The binder covers a greasy helical face of its target, integration host factor subunit alpha from Bilophila, along with an exposed strand edge and an arginine-rich arm. It is a 90-residue minibinder that meets this surface with one helix and a sheet. None of these binders has been made or assayed; every structure and outcome is a computed prediction.

Target sequence: MNKEAFVRAVSARCGILLSDAHNLVGALLDSLTEGLAEGERCLLRGVGTLHVVQRRGGKRRNPRTGEGVEIPPYRAVLFRPSHRSRSNP

Starting binder: DELKERHKKRMATWLEIFYDAVLFFYDVSAEDVETDFEESEDEETGELRSKLTLYFEKGGYVYIVEIVAVQDEDGDMEVEMTVHPFPLPQ

Predicted structure:
């Protein structure tokens, strides 16, 4: 799926303008590329807020081997949808 | 309960958006991604929780991506996504 197809699908699913869907998709992709600094908030008017936080590491299980693996501290992406998206049936 | 069903549908929509974003960013197809889905409700607060976990291989790594949505009974929601790459043995 290319970026434009993804943006159109987001616009349709959320019932938002295509330009707002572009902004949302851009923010999501930036969060995966470290384009957002830890603690930086991205306000997506009519959509919600997105920011990055740091989480403690711990022990996880490797899904291919089943072995326990120690995970160092890592970044997490937090998103809070706006009330406007909640009110749209 | 229609309100609860509406809230679950809203959570599913956002989980699917995050799922699609991950597949797009890592350039993997859905058929190559293994998923696990859990949902629960806190009976005392009415809080809904859904967790979608993705497993896929890319570029010498196995990725675990966790997408967790929590929604209170008023409909206020938060989604958290984490990405954990694990090197594959060579």
């Amino acid at each position: 799926m290319n970026k434009e197809a993804f943006v159109r699908a987001v616009s349709a699913r959320c019932g938002i303008l295509l330009s707002d869907a572009h902004n949302l998709v851009g923010a999501l992709l930036d969060s995966l590329t470290e384009g957002l600094a830890e603690g930086e908030r991205c306000l997506l008017r009519g959509v919600g807020t997105l920011h990055v936080v740091q989480r403690r590491g711990g022990k996880r299980r490797n899904p291919r081997t089943g072995e326990g693996v120690e995970i160092p501290p890592y970044r997490a992406v937090l998103f809070r949808p706006s009330h406007r998206s909640r009110s749209n049936p | 309960d229609e309100l609860k069903e509406r809230h679950k549908k809203r959570m599913a929509t956002w989980l699917e958006i995050f799922y699609d974003a991950v597949l797009f960013f890592y350039d993997v197809s859905a058929e190559d991604v293994e998923t696990d889905f859990e949902e629960s409700e806190d009976e005392e607060t009415g809080e809904l929780r859904s967790k979608l976990t993705l497993y896929f291989e890319k570029g010498g790594y196995v990725y675990i991506v966790e997408i967790v949505a929590v929604q209170d009974e008023d409909g206020d929601m938060e989604v958290e996504m984490t990405v954990h790459p694990f090197p594959l043995p060579q």

Each mutant is built on the incumbent, the best design so far, and compared with it. Residues are the binder's unless marked as the target's.

## Mutant 1

In the helix, F18 touches target L28 and F79, D20 target F6, and F25 target L29, L32 and T33. Strand residue E78 pairs with target R80. Does F18H+D20S+F25L+E78I improve or worsen predicted binding?

It worsens it greatly, and no reliable bound structure emerges. Losing two phenylalanines and a salt bridge may be too much, but no single change can be blamed.

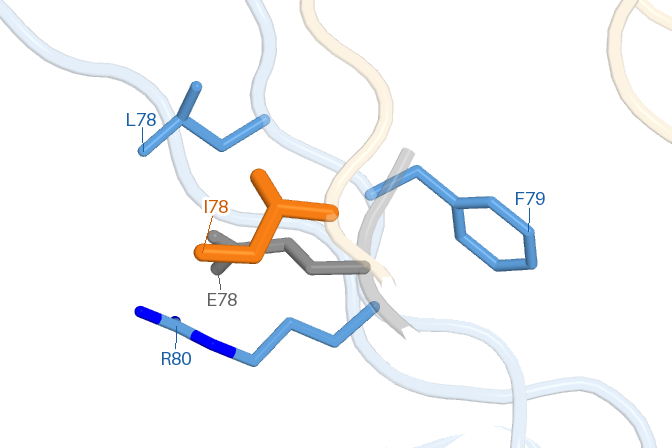
E78I beside target L78, F79 and R80, with the old side chain gray, the new one orange and target residues blue. In every panel, a dashed line is a polar contact in that particular model; a bond that most other predictions lack is treated as absent in the text.

## Mutant 2

F86, on the last strand, rests on target V69 and I71. Does F86I give better predicted affinity than the incumbent has?

No, about equal affinity. Isoleucine keeps target V69 while H84 picks up target I71, so a ring seems optional here.

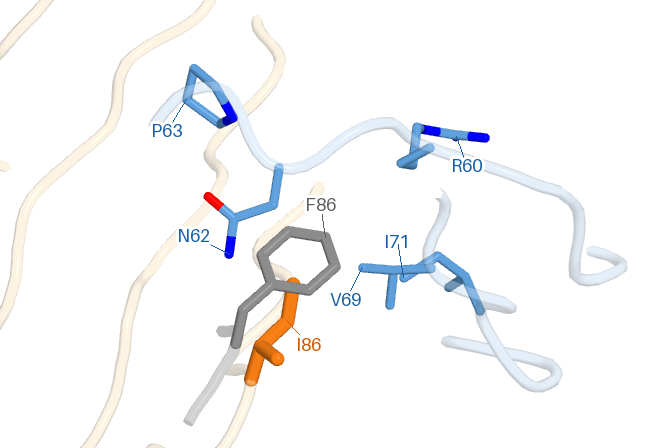
F86I near target P63, V69 and I71.

## Mutant 3

Nearby H84 hydrogen-bonds to target R60 and touches target Y74. Is H84Y predicted to be favourable or unfavourable?

Neither; it looks neutral. Tyrosine lies against target I71 and Y74, and F86 reaches target N62. The added packing may offset the lost hydrogen bond.

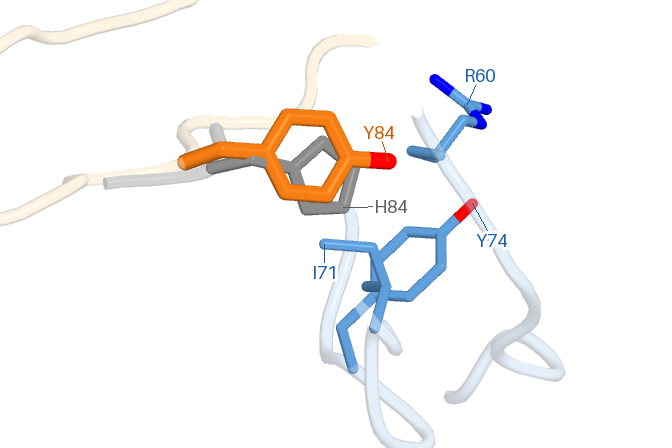
H84Y with target R60, I71 and Y74.

## Mutant 4

E80, on the same strand, forms a salt bridge with target R55 and touches target A76 and L78. Would E80M be a step backward?

No, the prediction is more like standing still. Methionine touches all three, and D76 meets target H83. Nonpolar contact apparently substitutes for the charge pair.

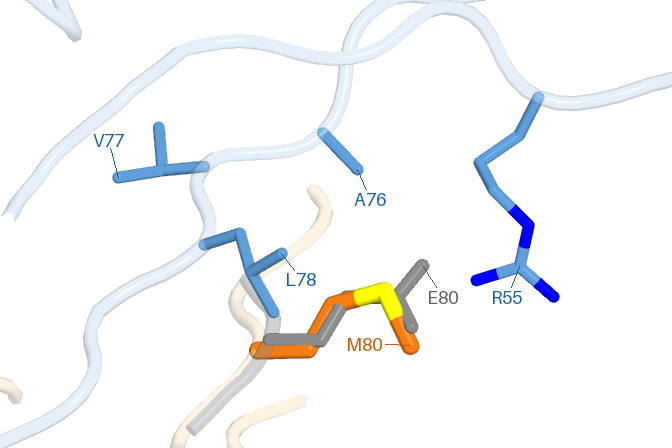
E80M with target R55, A76 and L78.

## Mutant 5

A21, in the helix, touches only target F6. Is A21V bad news for binding?

No, the model has good news, and this becomes the incumbent. Valine adds target L28, probably filling nonpolar space that alanine leaves empty. Farther off, F86 gains target P63.

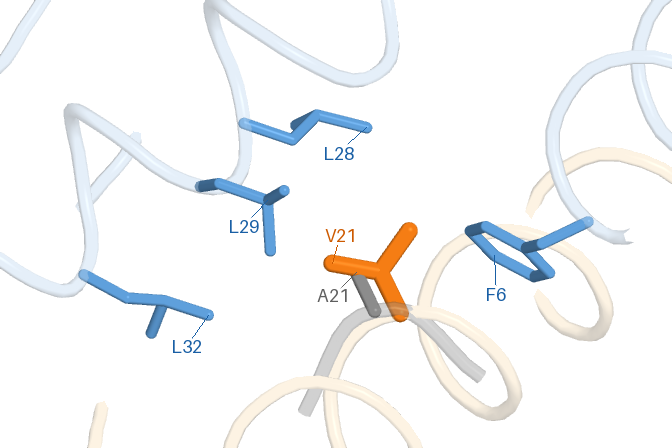
A21V among target F6, L28, L29 and L32.

## Mutant 6

Helix residue E16 pairs with target R13. On the last strand, M77 touches target P81, while V79 packs against target F79 and hydrogen-bonds to it backbone to backbone. Is E16N+M77V+V79L likely to hurt the interaction?

Yes, it likely hurts. N16 touches target R13 without a salt bridge, V77 keeps target P81, and L79 retains the backbone bond but shifts its packing to target P81. The lost charge pair or the shift could be responsible.

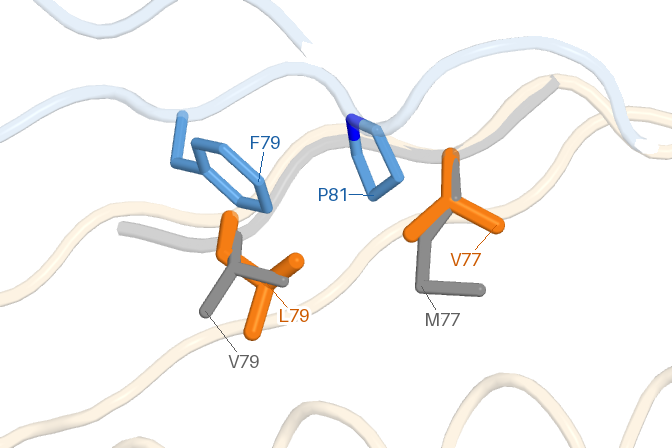
V79L and M77V beside target F79 and P81.

## Mutant 7

In the helix, V21 touches target F6 and L28, and F24 target N2, K3, F6 and L29. Strand residue M81 contacts target L32 and V77. Does V21I+F24N+M81L improve or worsen modelled binding?

It worsens it. I21 adds target V25 and L81 keeps methionine's partners, but N24 trades all its packing for a hydrogen bond to the backbone of target M1. That polar replacement is the likeliest cost, though it is not tried alone.

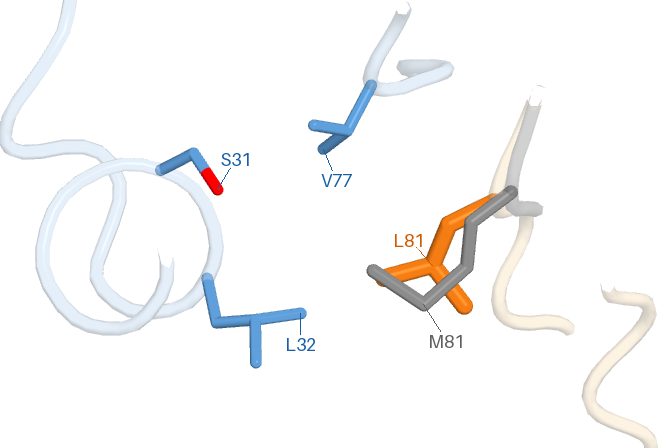
M81L near target S31, L32 and V77.

## Mutant 8

D20 touches target F6 and pairs with target R13, while F24 covers target N2, K3, F6 and L29. In the sheet, V62 touches target P63 and R64, and H84 target R60 and Y74. Does D20G+F24L+V62F+H84F give better predicted affinity than the incumbent has?

Yes, better affinity, and all four changes carry forward. G20 makes little contact, L24 keeps target K3 and L29, F62 rests on target R64, and F84 spans target R60, I71 and Y74. I17 moves from target C14 to V10, V21 gains target L29, and L23 gains target M1. The helix may settle more snugly, but the credit belongs to the set.

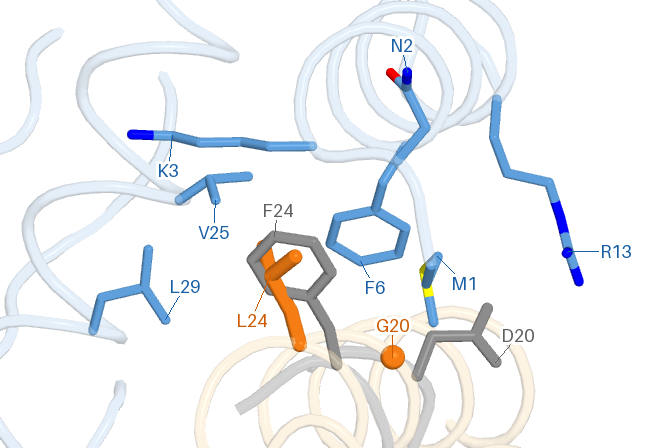
F24L and D20G near target M1, K3, F6, R13 and L29.

## Mutant 9

V83, on the last strand, only grazes target L32. Is V83I favourable or unfavourable in the model?

Neither; it looks neutral. Isoleucine also just brushes that leucine, so the extra carbon seems to find little to do.

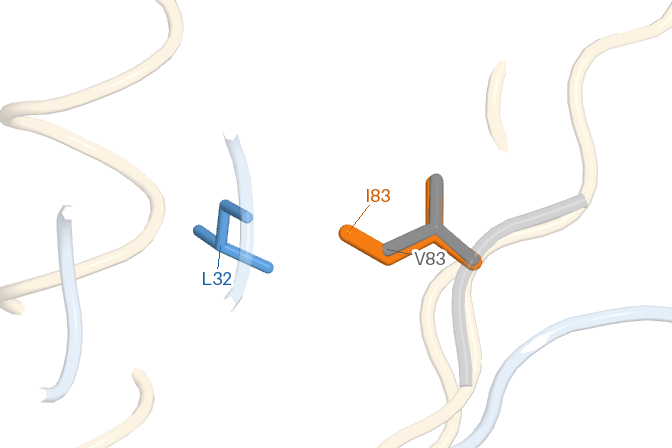
V83I near target L32.

## Mutant 10

In the sheet, F62 rests on target R64, D76 hydrogen-bonds to target H83, and V79 bonds to the backbone of target F79. Would F62Y+D76V+V79W be a step backward?

Yes, predicted binding worsens. W79 keeps the backbone bond and packs against target F79 and P81, but Y62 leaves target R64 and V76 touches target H83 without a hydrogen bond. K51 also nears the like-charged target R60. These costs may outweigh the added packing.

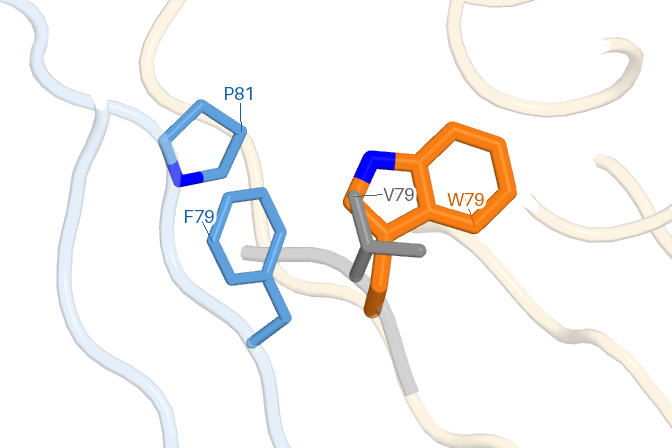
V79W beside target F79 and P81.

## Mutant 11

Helix residue V22 has no lasting contact with the target. Is V22I bad news for binding?

No, it is predicted to be neither good nor bad. Isoleucine reaches target L32, but D76 loses its bond to target H83, perhaps cancelling the gain.

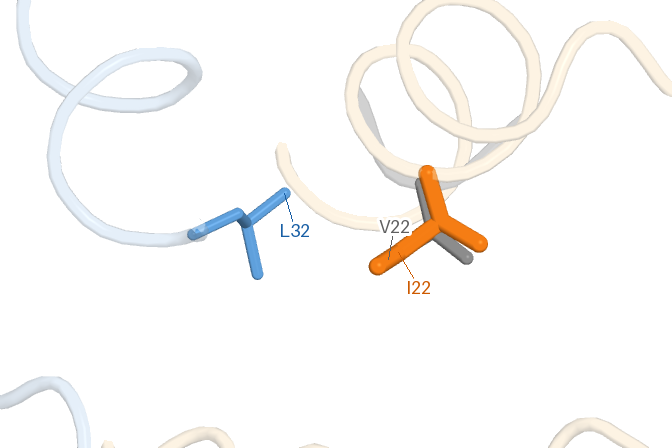
V22I near target L32.

## Mutant 12

In the helix, V21 touches target F6, L28 and L29, and L23 target M1. Strand residues V79 and E80 hold the backbone of target F79 and the charge of target R55, respectively. Is V21T+L23Y+V79P+E80M likely to hurt the interaction?

Yes, it likely hurts badly, and the model finds no convincing complex. Proline lacks the amide hydrogen used in strand pairing, and threonine brings a hydroxyl into a greasy site. Both are suspects, more so than E80M, which is neutral alone in an earlier design.

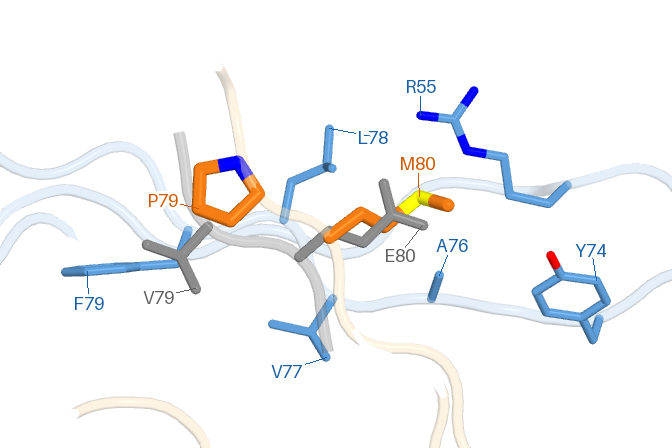
E80M and V79P along target A76, V77, L78 and F79, with target R55.

## Mutant 13

I17, in the helix, leans on target V10. Does I17V improve or worsen predicted binding?

Neither; it looks neutral. Valine keeps that contact, suggesting either branched side chain is enough.

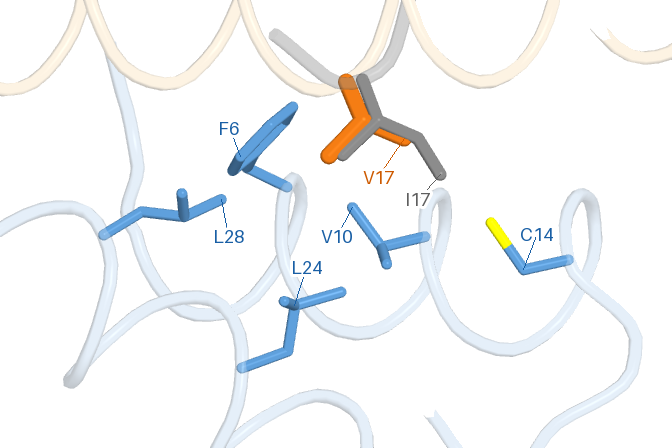
I17V near target F6, V10 and C14.

## Mutant 14

Helix residue L24 touches target K3 and L29. In the sheet, E66 and E78 pair with target R60 and R80, respectively, and F86 covers target V69 and I71. Does L24F+E66K+E78D+F86Q give better predicted affinity than the incumbent has?

No, far poorer affinity. F24 adds target N2 and D78 keeps its salt bridge, but K66 puts a positive charge beside target R60, which F84 no longer touches, and Q86 abandons the nonpolar patch. Repulsion and lost packing plausibly combine.

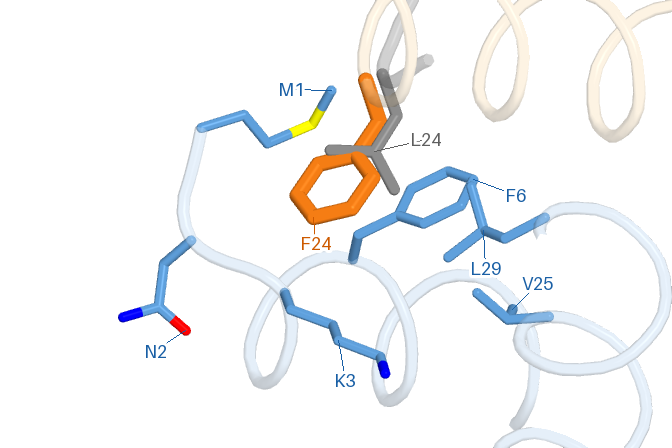
L24F near target N2, K3, F6 and L29.

## Mutant 15

T82, on the last strand, touches target Y74 and A76. Is T82V predicted to be favourable or unfavourable?

Neither; it looks neutral. The similarly shaped valine keeps both contacts, so the hydroxyl seems dispensable.

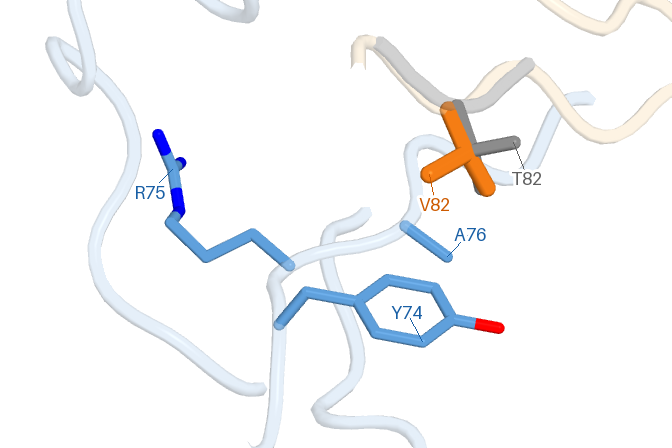
T82V beside target Y74, R75 and A76.

## Mutant 16

Loop residue D32 makes no steady target contact. In the sheet, E57 pairs with target R64 and I64 touches target P63. Would D32N+E57D+I64V be a step backward?

No, it is a predicted step forward, and the new incumbent. N32 stays clear of the target, and D57 and V64 keep the same partners. L24 trades target L29 for F6, and F86 trades target I71 for P63. These small shifts do not clearly explain the gain.

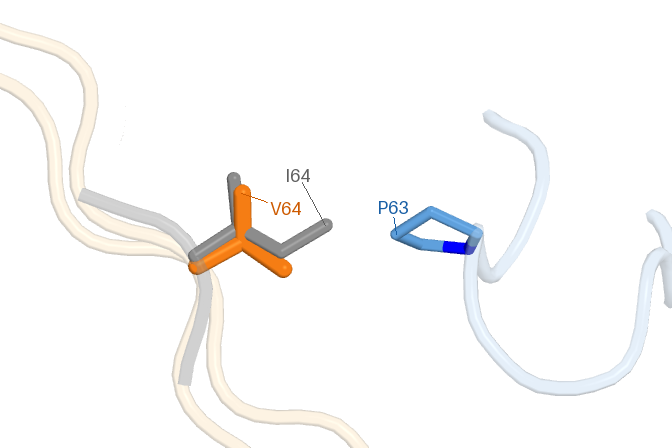
I64V beside target P63.

## Mutant 17

In the sheet, Y55 touches target P63, F62 target P63 and R64, and M81 target L32 and V77, while D76 skims target H83. Is Y55W+F62M+D76I+M81W bad news for binding?

Yes, the prediction is bad news. All four keep their partners and W81 adds target L28, but F84 loses target R60 and F86 loses target P63. The bulky tryptophans may push the sheet out of position.

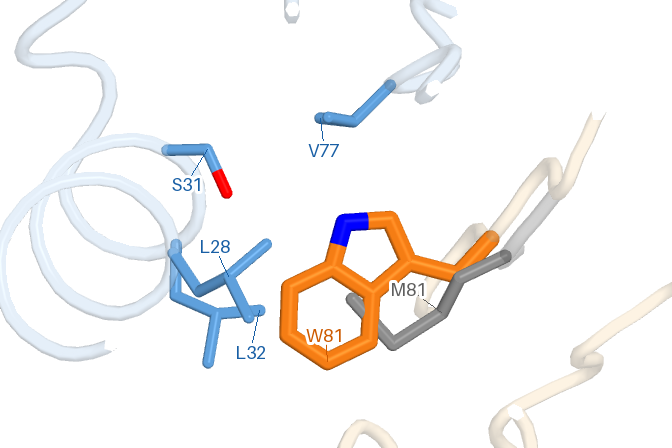
M81W among target L28, S31, L32 and V77.

## What the target wants

Mutant 16 is the best overall, with a confidently modelled interface and far better predicted binding than the start. It carries D20G+A21V+F24L+D32N+E57D+V62F+I64V+H84F.

Final binder: DELKERHKKRMATWLEIFYGVVLLFYDVSAENVETDFEESEDEETGELRSKLTLYFDKGGYFYVVEIVAVQDEDGDMEVEMTVFPFPLPQ

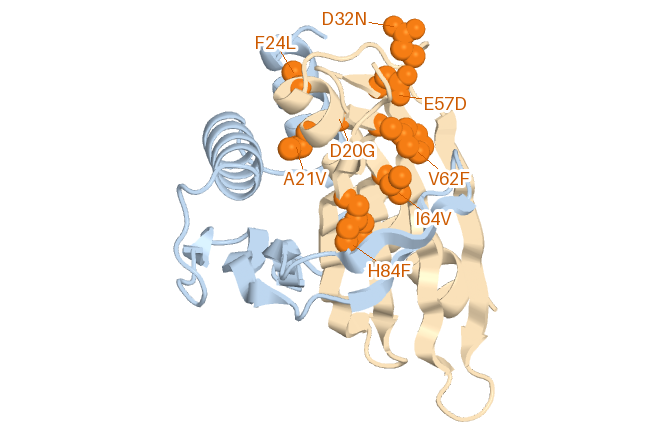
The final complex, with the target pale blue, the binder pale orange and side chains that differ from the start as orange spheres.

The predictions favor nonpolar helix residues against the target's greasy face: W14, F18 and F25, leucine at 24, and valine rather than alanine at 21, the only gain traced to a single change. On the last strand, V79 and M81 pair with the backbone of target F79 and V77. The target's arm suits hydrophobic side chains at binder positions 55, 62, 64, 84 and 86. Acidic D57, E66, E78 and E80 meet target R64, R60, R80 and R55, respectively, though methionine also serves at 80.

Conservative changes at 17, 22, 82 and 83 make little predicted difference. The things to avoid, all inferred from combined changes, are proline in the pairing strand, positive charge near target R60, polar residues at 21, 24 or 86, and several bulky additions to the sheet at once.